Researcher: The target is isopentenyl-diphosphate Delta-isomerase from Gammaproteobacteria.

Target sequence: MMSKNVEHIILVNPNDKEISSIEKILAHQYGMLHRAFSIFIFRSRHGKSELLLQKRSKNKYHCGGLWTNTCCSHPHPGEEIAMAANLRLKDEMGITTDLKKVGKFHYIAQLDKGMTENEIDHVFIGNYDGDDIPINVNEVEDYEWVDVTELEEDLTTNPQKYTPWLKKALELATKVYK

Starting minibinder: NAEDDRRQQAAIRKDLRRARRVLRRRAREGLTGEVREGVEDMIYLLNVQLAIARRHRLDQDVIDDLIEVIRLLKQ

Computed backbone of the complex, before any changes:
């Protein structure tokens, strides 16, 4: 078996100040507070706001097979977070658009496989009107455009379909999106 | 495995060097707001690194260094 690629992420204090870095899996095994970003890509269709969702690959280290916002990941040490967000959006969803940071929030959740998510999550929004979403099938299982109002209802009635962070992150994104 | 342990010990030694710089700054400047935050950050970080080092049974000299530097930070 070939040696594994080791991904590092940025550890932060509660004020979102970088304090060190650590291997991604270790951070989640020990519930260490780290920096993350969530991207929400919207479009307008038939007078309604739609959000581009991704279905996480079953091979993801946690929450595989669940629906979530357009893209979420971690900046790596030395990366500026807005640039990291743009690169990851292109890598996973094959699209590029202007991203606007609209806020950040801290959340902690127990996940599957003994992992803990403990993040300061930076939320970005953008728009994309194209029909084709050339997903990276190694990272993303599927995609879907969903009506935001219907999604908000479904998050309440069927939360098991979605990642634990989606509801809180969407609340922040929609406050700014208007 | 042995490669993973070497990487983790190198990362811990890097964090120990960061913590020692904070201790030197405290000695020079006293416990200012910025220095206090740095002390608190290093205590948090090194306590988690100590838990990792013990669970993974890393070298005893690394574990001993972590314990000592945490003790100094808390003074």
């Amino acid at each position: 078996m070939m040696s594994k690629n080791v991904e590092h992420i940025i550890l932060v204090n509660p004020n979102d100040k970088e304090i060190s870095s650590i291997e991604k899996i270790l951070a989640h095994q020990y519930g260490m507070l780290h920096r993350a970003f969530s991207i929400f890509i919207f479009r307008s269709r038939h007078g309604k706001s739609e959000l581009l969702l991704q279905k996480r690959s079953k091979n993801k280290y946690h929450c595989g097979g669940l629906w979530t916002n357009t893209c979420c990941s971690h900046p790596h040490p030395g990366e500026e977070i807005a640039m990291a967000a743009n690169l990851r959006l292109k890598d996973e969803m094959g699209i590029t658009t202007d991203l606007k940071k609209v806020g950040k929030f801290h959340y902690i959740a127990q996940l599957d496989k003994g992992m803990t998510e403990n993040e300061i999550d930076h939320v970005f929004i953008g728009n994309y009107d194209g029909d084709d979403i050339p997903i990276n099938v190694n990272e993303v299982e599927d995609y879907e455009w969903v009506d935001v109002t219907e999604l908000e209802e479904d998050l309440t009635t069927n939360p098991q379909k979605y990642t634990p962070w989606l509801k809180k992150a969407l609340e922040l994104a929609t406050k700014v999106y208007k | 495995n042995a490669e993973d342990d070497r990487r983790q010990q190198a990362a811990i030694r890097k964090d120990l060097r960061r913590a020692r710089r904070v201790l030197r700054r405290r000695a020079r400047e006293g416990l200012t707001g910025e220095v206090r935050e740095g002390v608190e950050d290093m205590i948090y970080l090194l306590n988690v690194q100590l838990a990792i080092a013990r669970r993974h049974r890393l070298d005893q000299d690394v574990i001993d260094d972590l314990i000592e530097v945490i003790r100094l930070l808390k003074q």

Modeller: All the structures and outcomes here are computed predictions rather than measurements.

Researcher: What does Asp41→Arg do in the binder's second helix?

Modeller: Asp41 hydrogen-bonds to the target's Asn13 and rests against Ile19. The mutation is predicted to impair binding severely, leaving no reliable pose. A long, positive side chain may be unwelcome so near the target's Lys17.

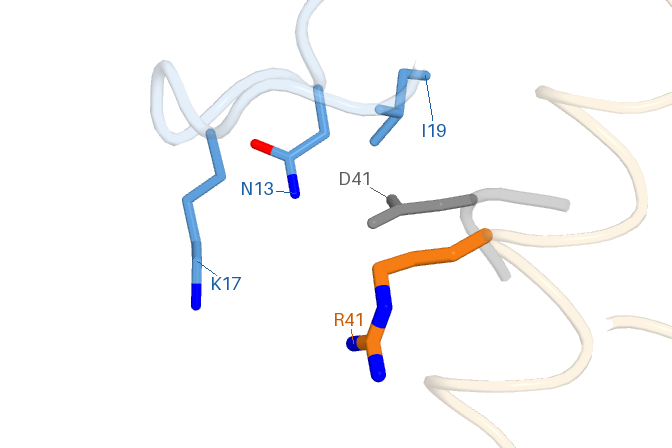
Asp41→Arg beside target Asn13, Lys17 and Ile19, with the old side chain gray, the new one orange and target residues blue. In every panel, a dashed line is a polar contact in that particular model; some don't hold up in repeat predictions, and the text doesn't count them.

Researcher: And Arg25→Lys, in the first helix?

Modeller: Arg25 has no lasting contact with the target. Predicted binding is essentially unchanged. Lysine keeps the charge and likewise makes no steady contact, so the starting design remains the template, the best so far on which each variant is built.

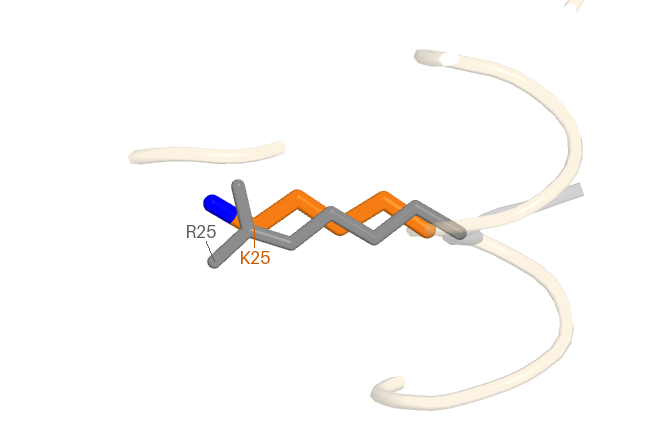
Arg25→Lys, with no target residue near enough to draw.

Researcher: What about Ile52→Phe?

Modeller: Ile52, in the second helix, lies against the target's Tyr30. This mutation is computed to be highly unfavorable, and the binder has no dependable placement. The rigid ring may be too large for the space.

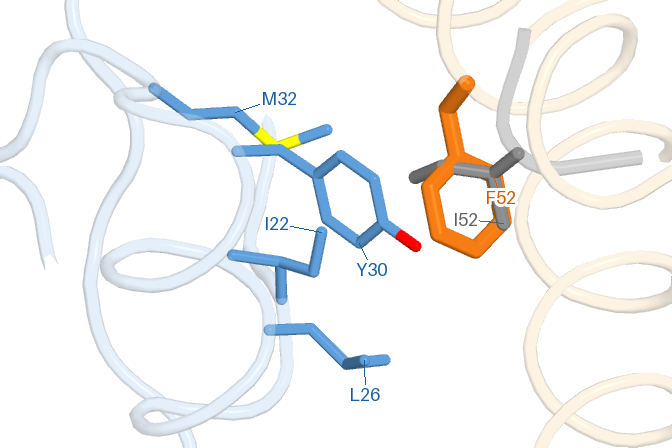
Ile52→Phe with target Ile22, Leu26, Tyr30 and Met32.

Researcher: How does Val48→Leu fare, one turn back?

Modeller: Val48 touches the target's Tyr30 and Met32. Expected affinity stays about level. Leucine keeps only Met32, and the binder shifts: its Asp4 reaches target Leu26, and its Asp5 and Gln8 reach Tyr30. Meanwhile, binder Arg18 stops packing against Ser20, and Glu37 loses its hydrogen bonds to Asn13 and Asn15. The gains and losses may cancel.

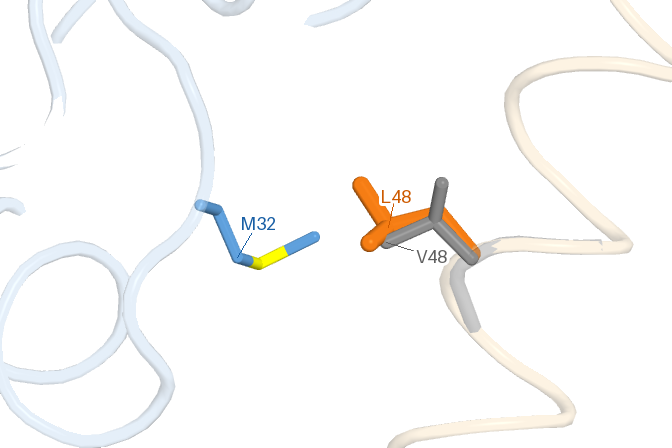
Val48→Leu beside target Met32, with the old binder overlaid on the new pose.

Researcher: Suppose the mutation is Ile52→Leu.

Modeller: This again replaces the isoleucine against target Tyr30, and it is computed to be roughly neutral. Leucine touches both Tyr30 and Met32. The pose shifts, bringing binder Asp5 and Gln8 to Tyr30 and Ala11 to Ile22, with the same Arg18 and Glu37 losses as before. The site seems to accept an aliphatic residue of isoleucine's size.

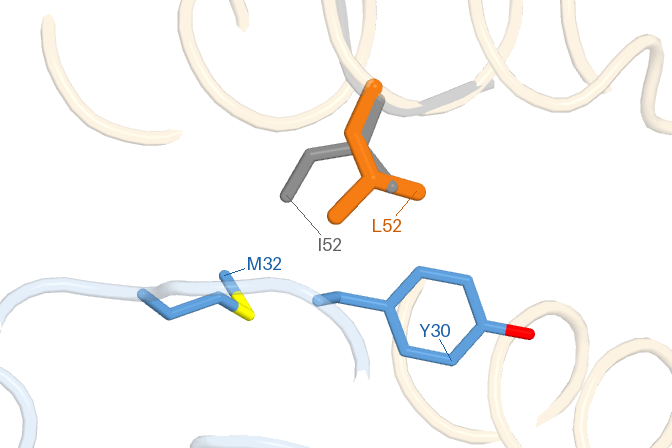
Ile52→Leu with target Tyr30 and Met32, the old binder overlaid on the new pose.

Researcher: What happens with Tyr44→Asn?

Modeller: Tyr44, in the second helix, leans on the target's Ile19 and hydrogen-bonds to the backbone of Leu33. Little change in binding is predicted. Yet asparagine makes no steady contact, and binder Glu37 loses its salt bridge to Lys17. The contacts don't explain this tolerance.

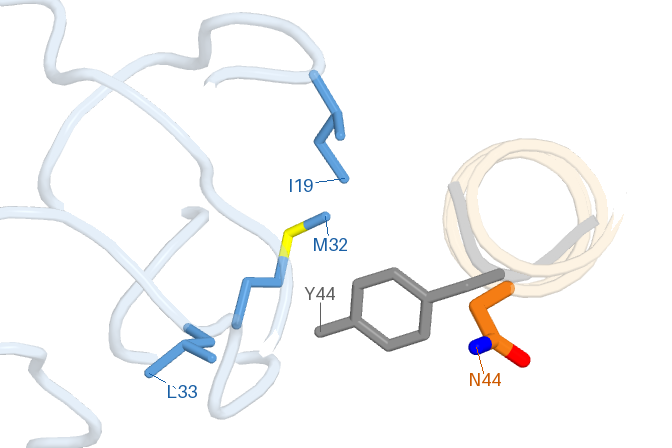
Tyr44→Asn with target Ile19, Met32 and Leu33.

Researcher: And Tyr44→Val?

Modeller: The template still has the tyrosine touching Ile19 and Leu33. Valine is expected to reduce affinity sharply. It makes no lasting contact, while binder Arg18 trades its packing against Ser20 for a hydrogen bond to Ile19's backbone. Asparagine also loses the tyrosine's contacts, so that loss alone cannot be the reason.

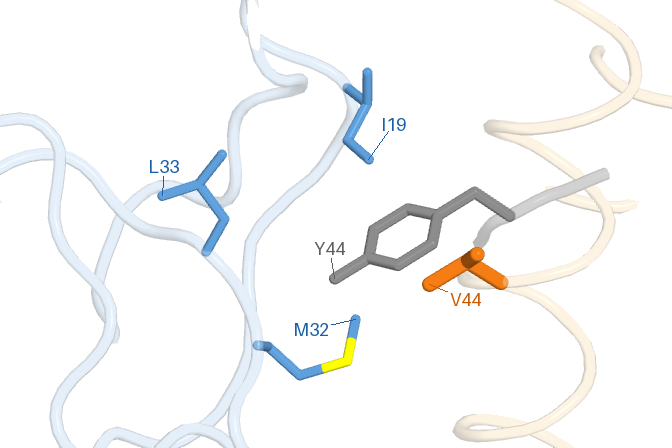
Tyr44→Val with target Ile19, Met32 and Leu33.

Researcher: What comes of Arg7→Trp?

Modeller: Arg7, in the first helix, forms a salt bridge with the target's Glu23. The mutation makes little difference to expected affinity. Tryptophan lies against target Lys4 instead, which may compensate, or the bridge may simply contribute little.

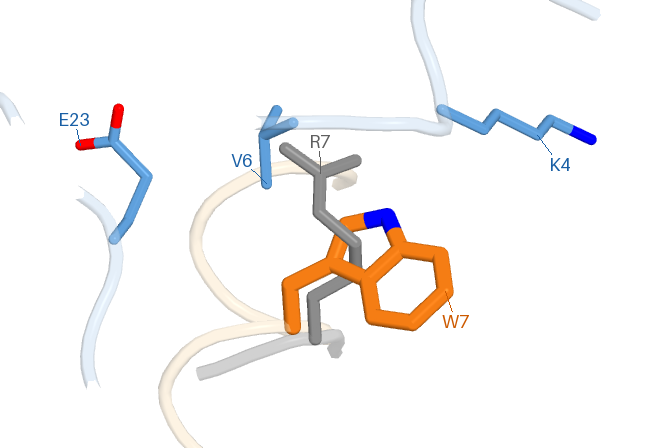
Arg7→Trp with target Lys4, Val6 and Glu23.

Researcher: How about Asp41→Ala?

Modeller: This removes the carboxylate that hydrogen-bonds to target Asn13 beside Ile19. It is computed to be strongly unfavorable, with no trustworthy pose. Alanine is small, so crowding cannot account for both this and the arginine result. The carboxylate itself probably matters.

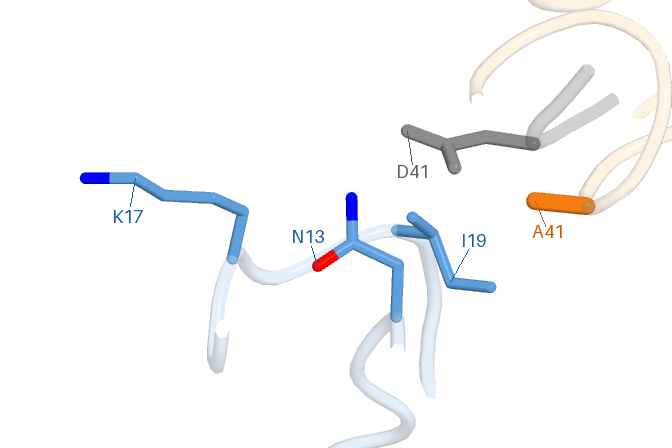
Asp41→Ala with target Asn13, Lys17 and Ile19.

Researcher: What does Tyr44→Leu give?

Modeller: It replaces the ring against target Ile19 and the hydroxyl near Leu33. Binding is predicted to be greatly impaired, and no clear pose emerges. Hydrophobic character alone apparently isn't enough here.

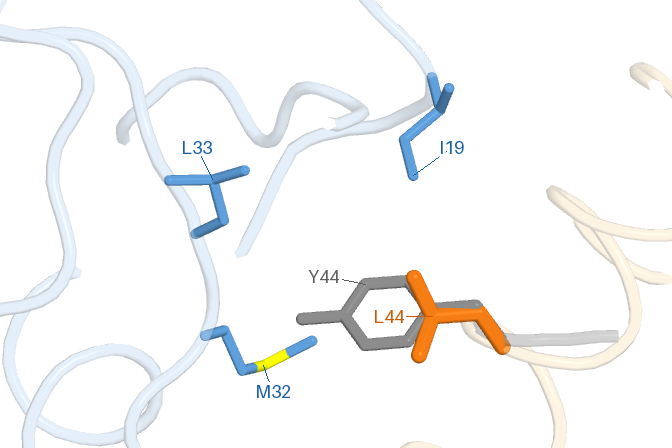
Tyr44→Leu with target Ile19, Met32 and Leu33.

Researcher: And Ala51→Tyr?

Modeller: Ala51, in the second helix, only grazes the target's Tyr30. Tyrosine is expected to reduce affinity substantially, and the binder's placement becomes uncertain. There may be too little room for a ring.

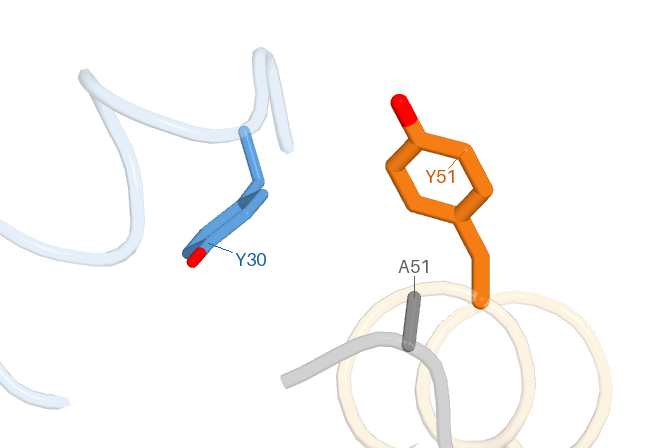
Ala51→Tyr beside target Tyr30.

Researcher: What about Asp41→Leu?

Modeller: The aspartate both hydrogen-bonds to target Asn13 and touches Ile19. Replacing it with leucine is predicted to impair binding heavily, again without a reliable pose. Leucine has a similar branched shape but no charge or hydrogen-bonding group, which further suggests a need for the carboxylate.

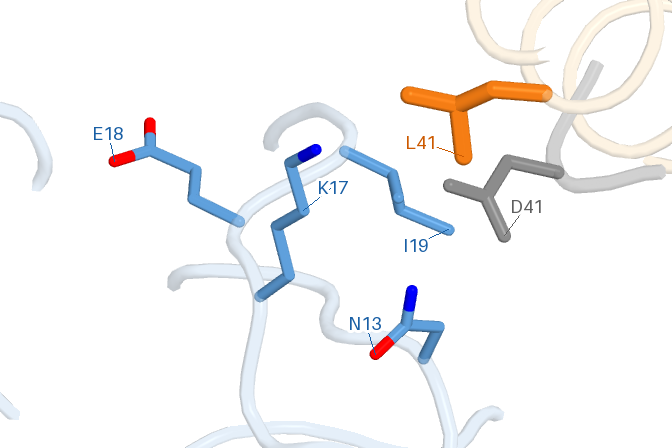
Asp41→Leu with target Asn13, Lys17, Glu18 and Ile19.

Researcher: How does Leu45→Phe turn out?

Modeller: Leu45, in the second helix, sits against Ser20 in a target strand. The computed effect is very unfavorable, with no convincing arrangement of the complex. A bulkier side chain could keep the helix from lying close to that strand.

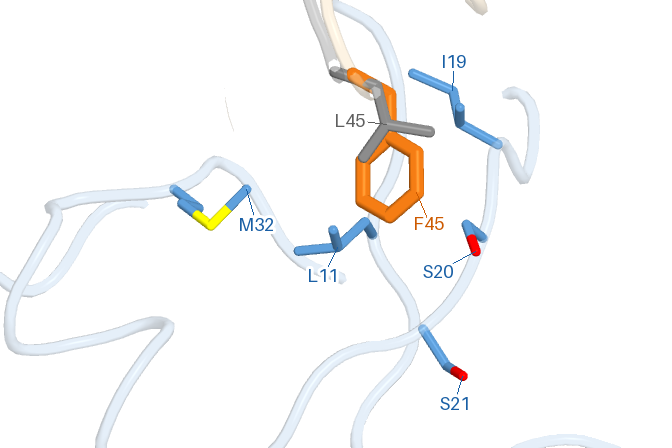
Leu45→Phe with target Leu11, Ile19, Ser20, Ser21 and Met32.

Researcher: Suppose we take Tyr44→Asp.

Modeller: The tyrosine contacting target Ile19 and Leu33 gives way to a short acid. Expected affinity is much reduced, and no pose is dependable. Aspartate is shaped like the tolerated asparagine, so a charge near these hydrophobic residues may be the cost.

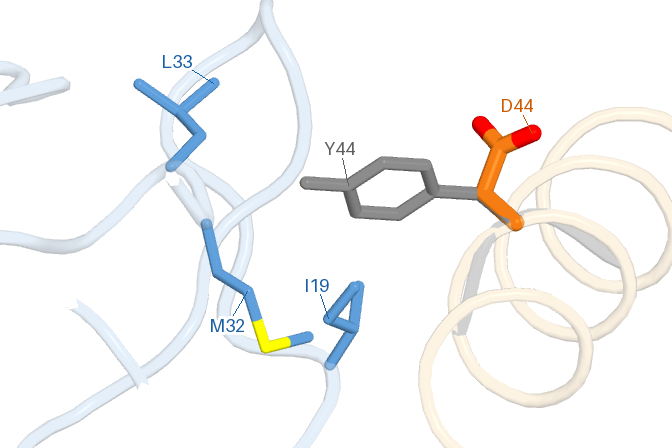
Tyr44→Asp with target Ile19, Met32 and Leu33, the variant overlaid on the earlier design's pose.

Researcher: And Tyr44→Gln?

Modeller: The same contacts with Ile19 and Leu33 are at stake. This variant is computed to be markedly unfavorable and has no settled pose. Glutamine is just one carbon longer than asparagine, and the contacts don't reveal why the two differ so much.

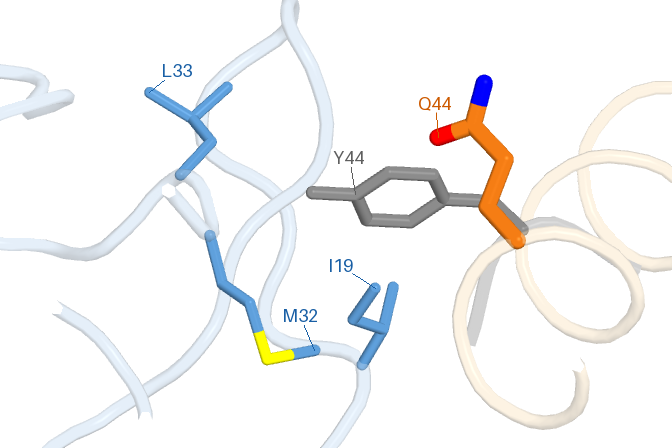
Tyr44→Gln with target Ile19, Met32 and Leu33.

Researcher: What does His56→Tyr do?

Modeller: His56, late in the second helix, just brushes the target's Leu26 and Tyr30. The mutation is predicted to improve binding greatly, and this variant becomes the template. Tyr56 packs against Tyr30 and the pose shifts. Binder Asp4 now touches Leu26 and Tyr30, and Asp5 makes a backbone hydrogen bond with Tyr30, while Arg18's packing on Ser20 and Glu37's bonds to Asn13 and Asn15 go. The neutral Val48→Leu and Ile52→Leu variants make similar trades, so the larger ring's contact with Tyr30 is the likely advantage.

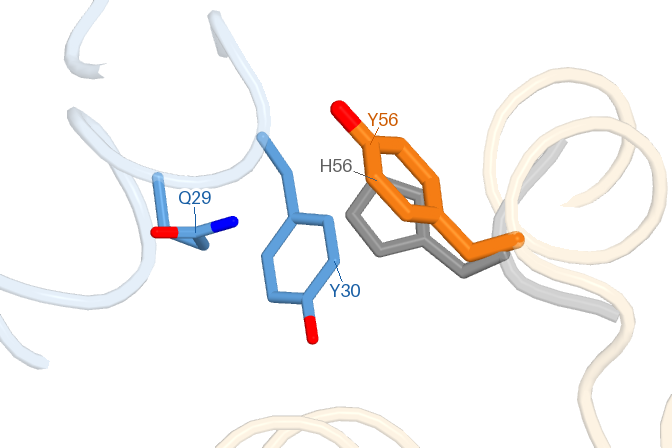
His56→Tyr with target Gln29 and Tyr30, the old binder overlaid on the new pose.

Researcher: On that template, what about Tyr56→Phe?

Modeller: Tyr56 rests against target Tyr30. Removing its hydroxyl leaves predicted binding about the same. Phenylalanine keeps the contact, suggesting that the ring does the work. The template retains tyrosine.

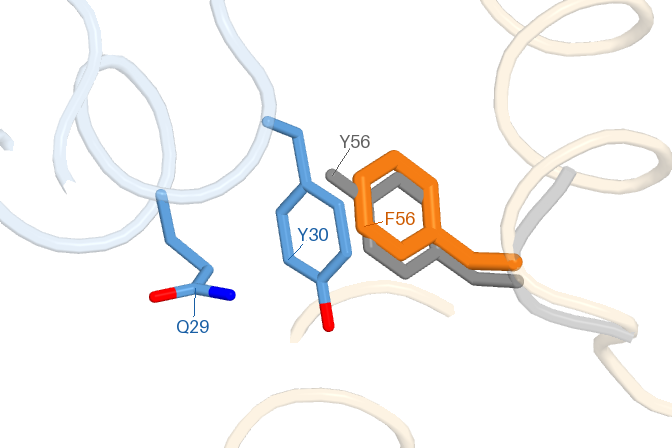
Tyr56→Phe with target Gln29 and Tyr30.

Researcher: And Asp15→Glu?

Modeller: Asp15, in the first helix, hydrogen-bonds to target Ser20 in the starting design but hardly reaches it in the current template. Glutamate is expected to enhance affinity clearly, and it is kept. It forms a hydrogen bond to Ser20, probably because the extra carbon spans the gap in the shifted pose. Binder Asp4 also gains contact with Gln29, and Gln49 with Met32.

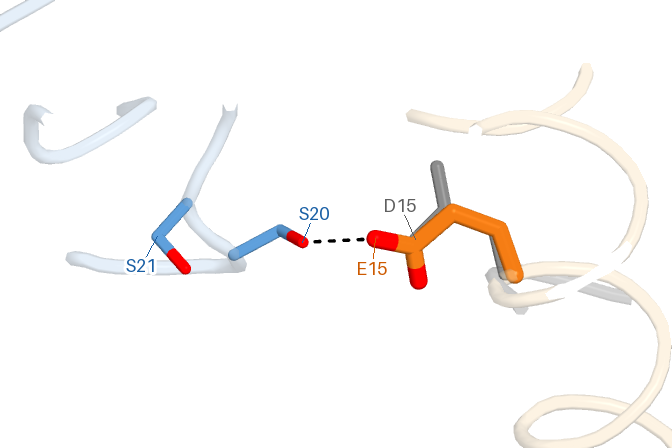
Asp15→Glu with target Ser20 and Ser21.

Researcher: Which design is best overall?

Modeller: The one carrying His56→Tyr and Asp15→Glu. It is predicted to bind far better than the starting design, with a confidently modelled interface.

Final sequence: NAEDDRRQQAAIRKELRRARRVLRRRAREGLTGEVREGVEDMIYLLNVQLAIARRYRLDQDVIDDLIEVIRLLKQ

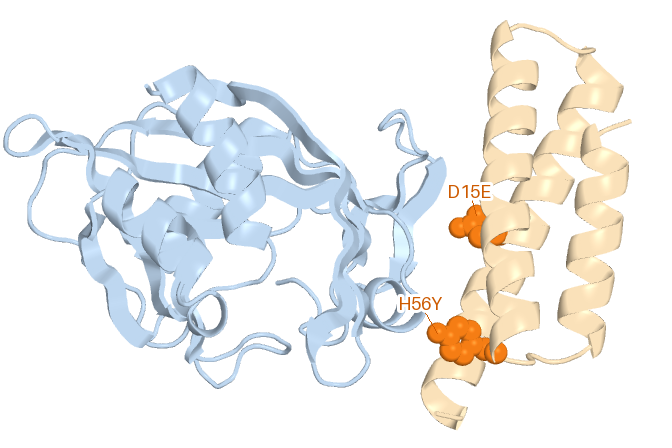
The final complex, with the target pale blue, the binder pale orange and the side chains that differ from the start as orange spheres.

Researcher: What does this target want from a binder?

Modeller: The predictions favor surrounding the target's Tyr30. That means tyrosine or phenylalanine at binder position 56 and isoleucine or leucine at 52, with Asp4, Asp5 and Gln8 approaching from the first helix. Along the target's strand, they favor glutamate at 15 to reach Ser20 in the shifted pose, and Leu45 against Ile19.

They also favor keeping Asp41, which forms a salt bridge with target Lys17 in the final model, and Tyr44, which there touches Asn13, Pro14 and Ile19. Of the replacements tried at 44, only asparagine is tolerated. Positions 7, 25 and 48 each accept the one alternative tried.

The changes to avoid, judging from the starting design, are aromatic rings at 45, 51 or 52, loss of the carboxylate at 41, and valine, leucine, aspartate or glutamine at 44.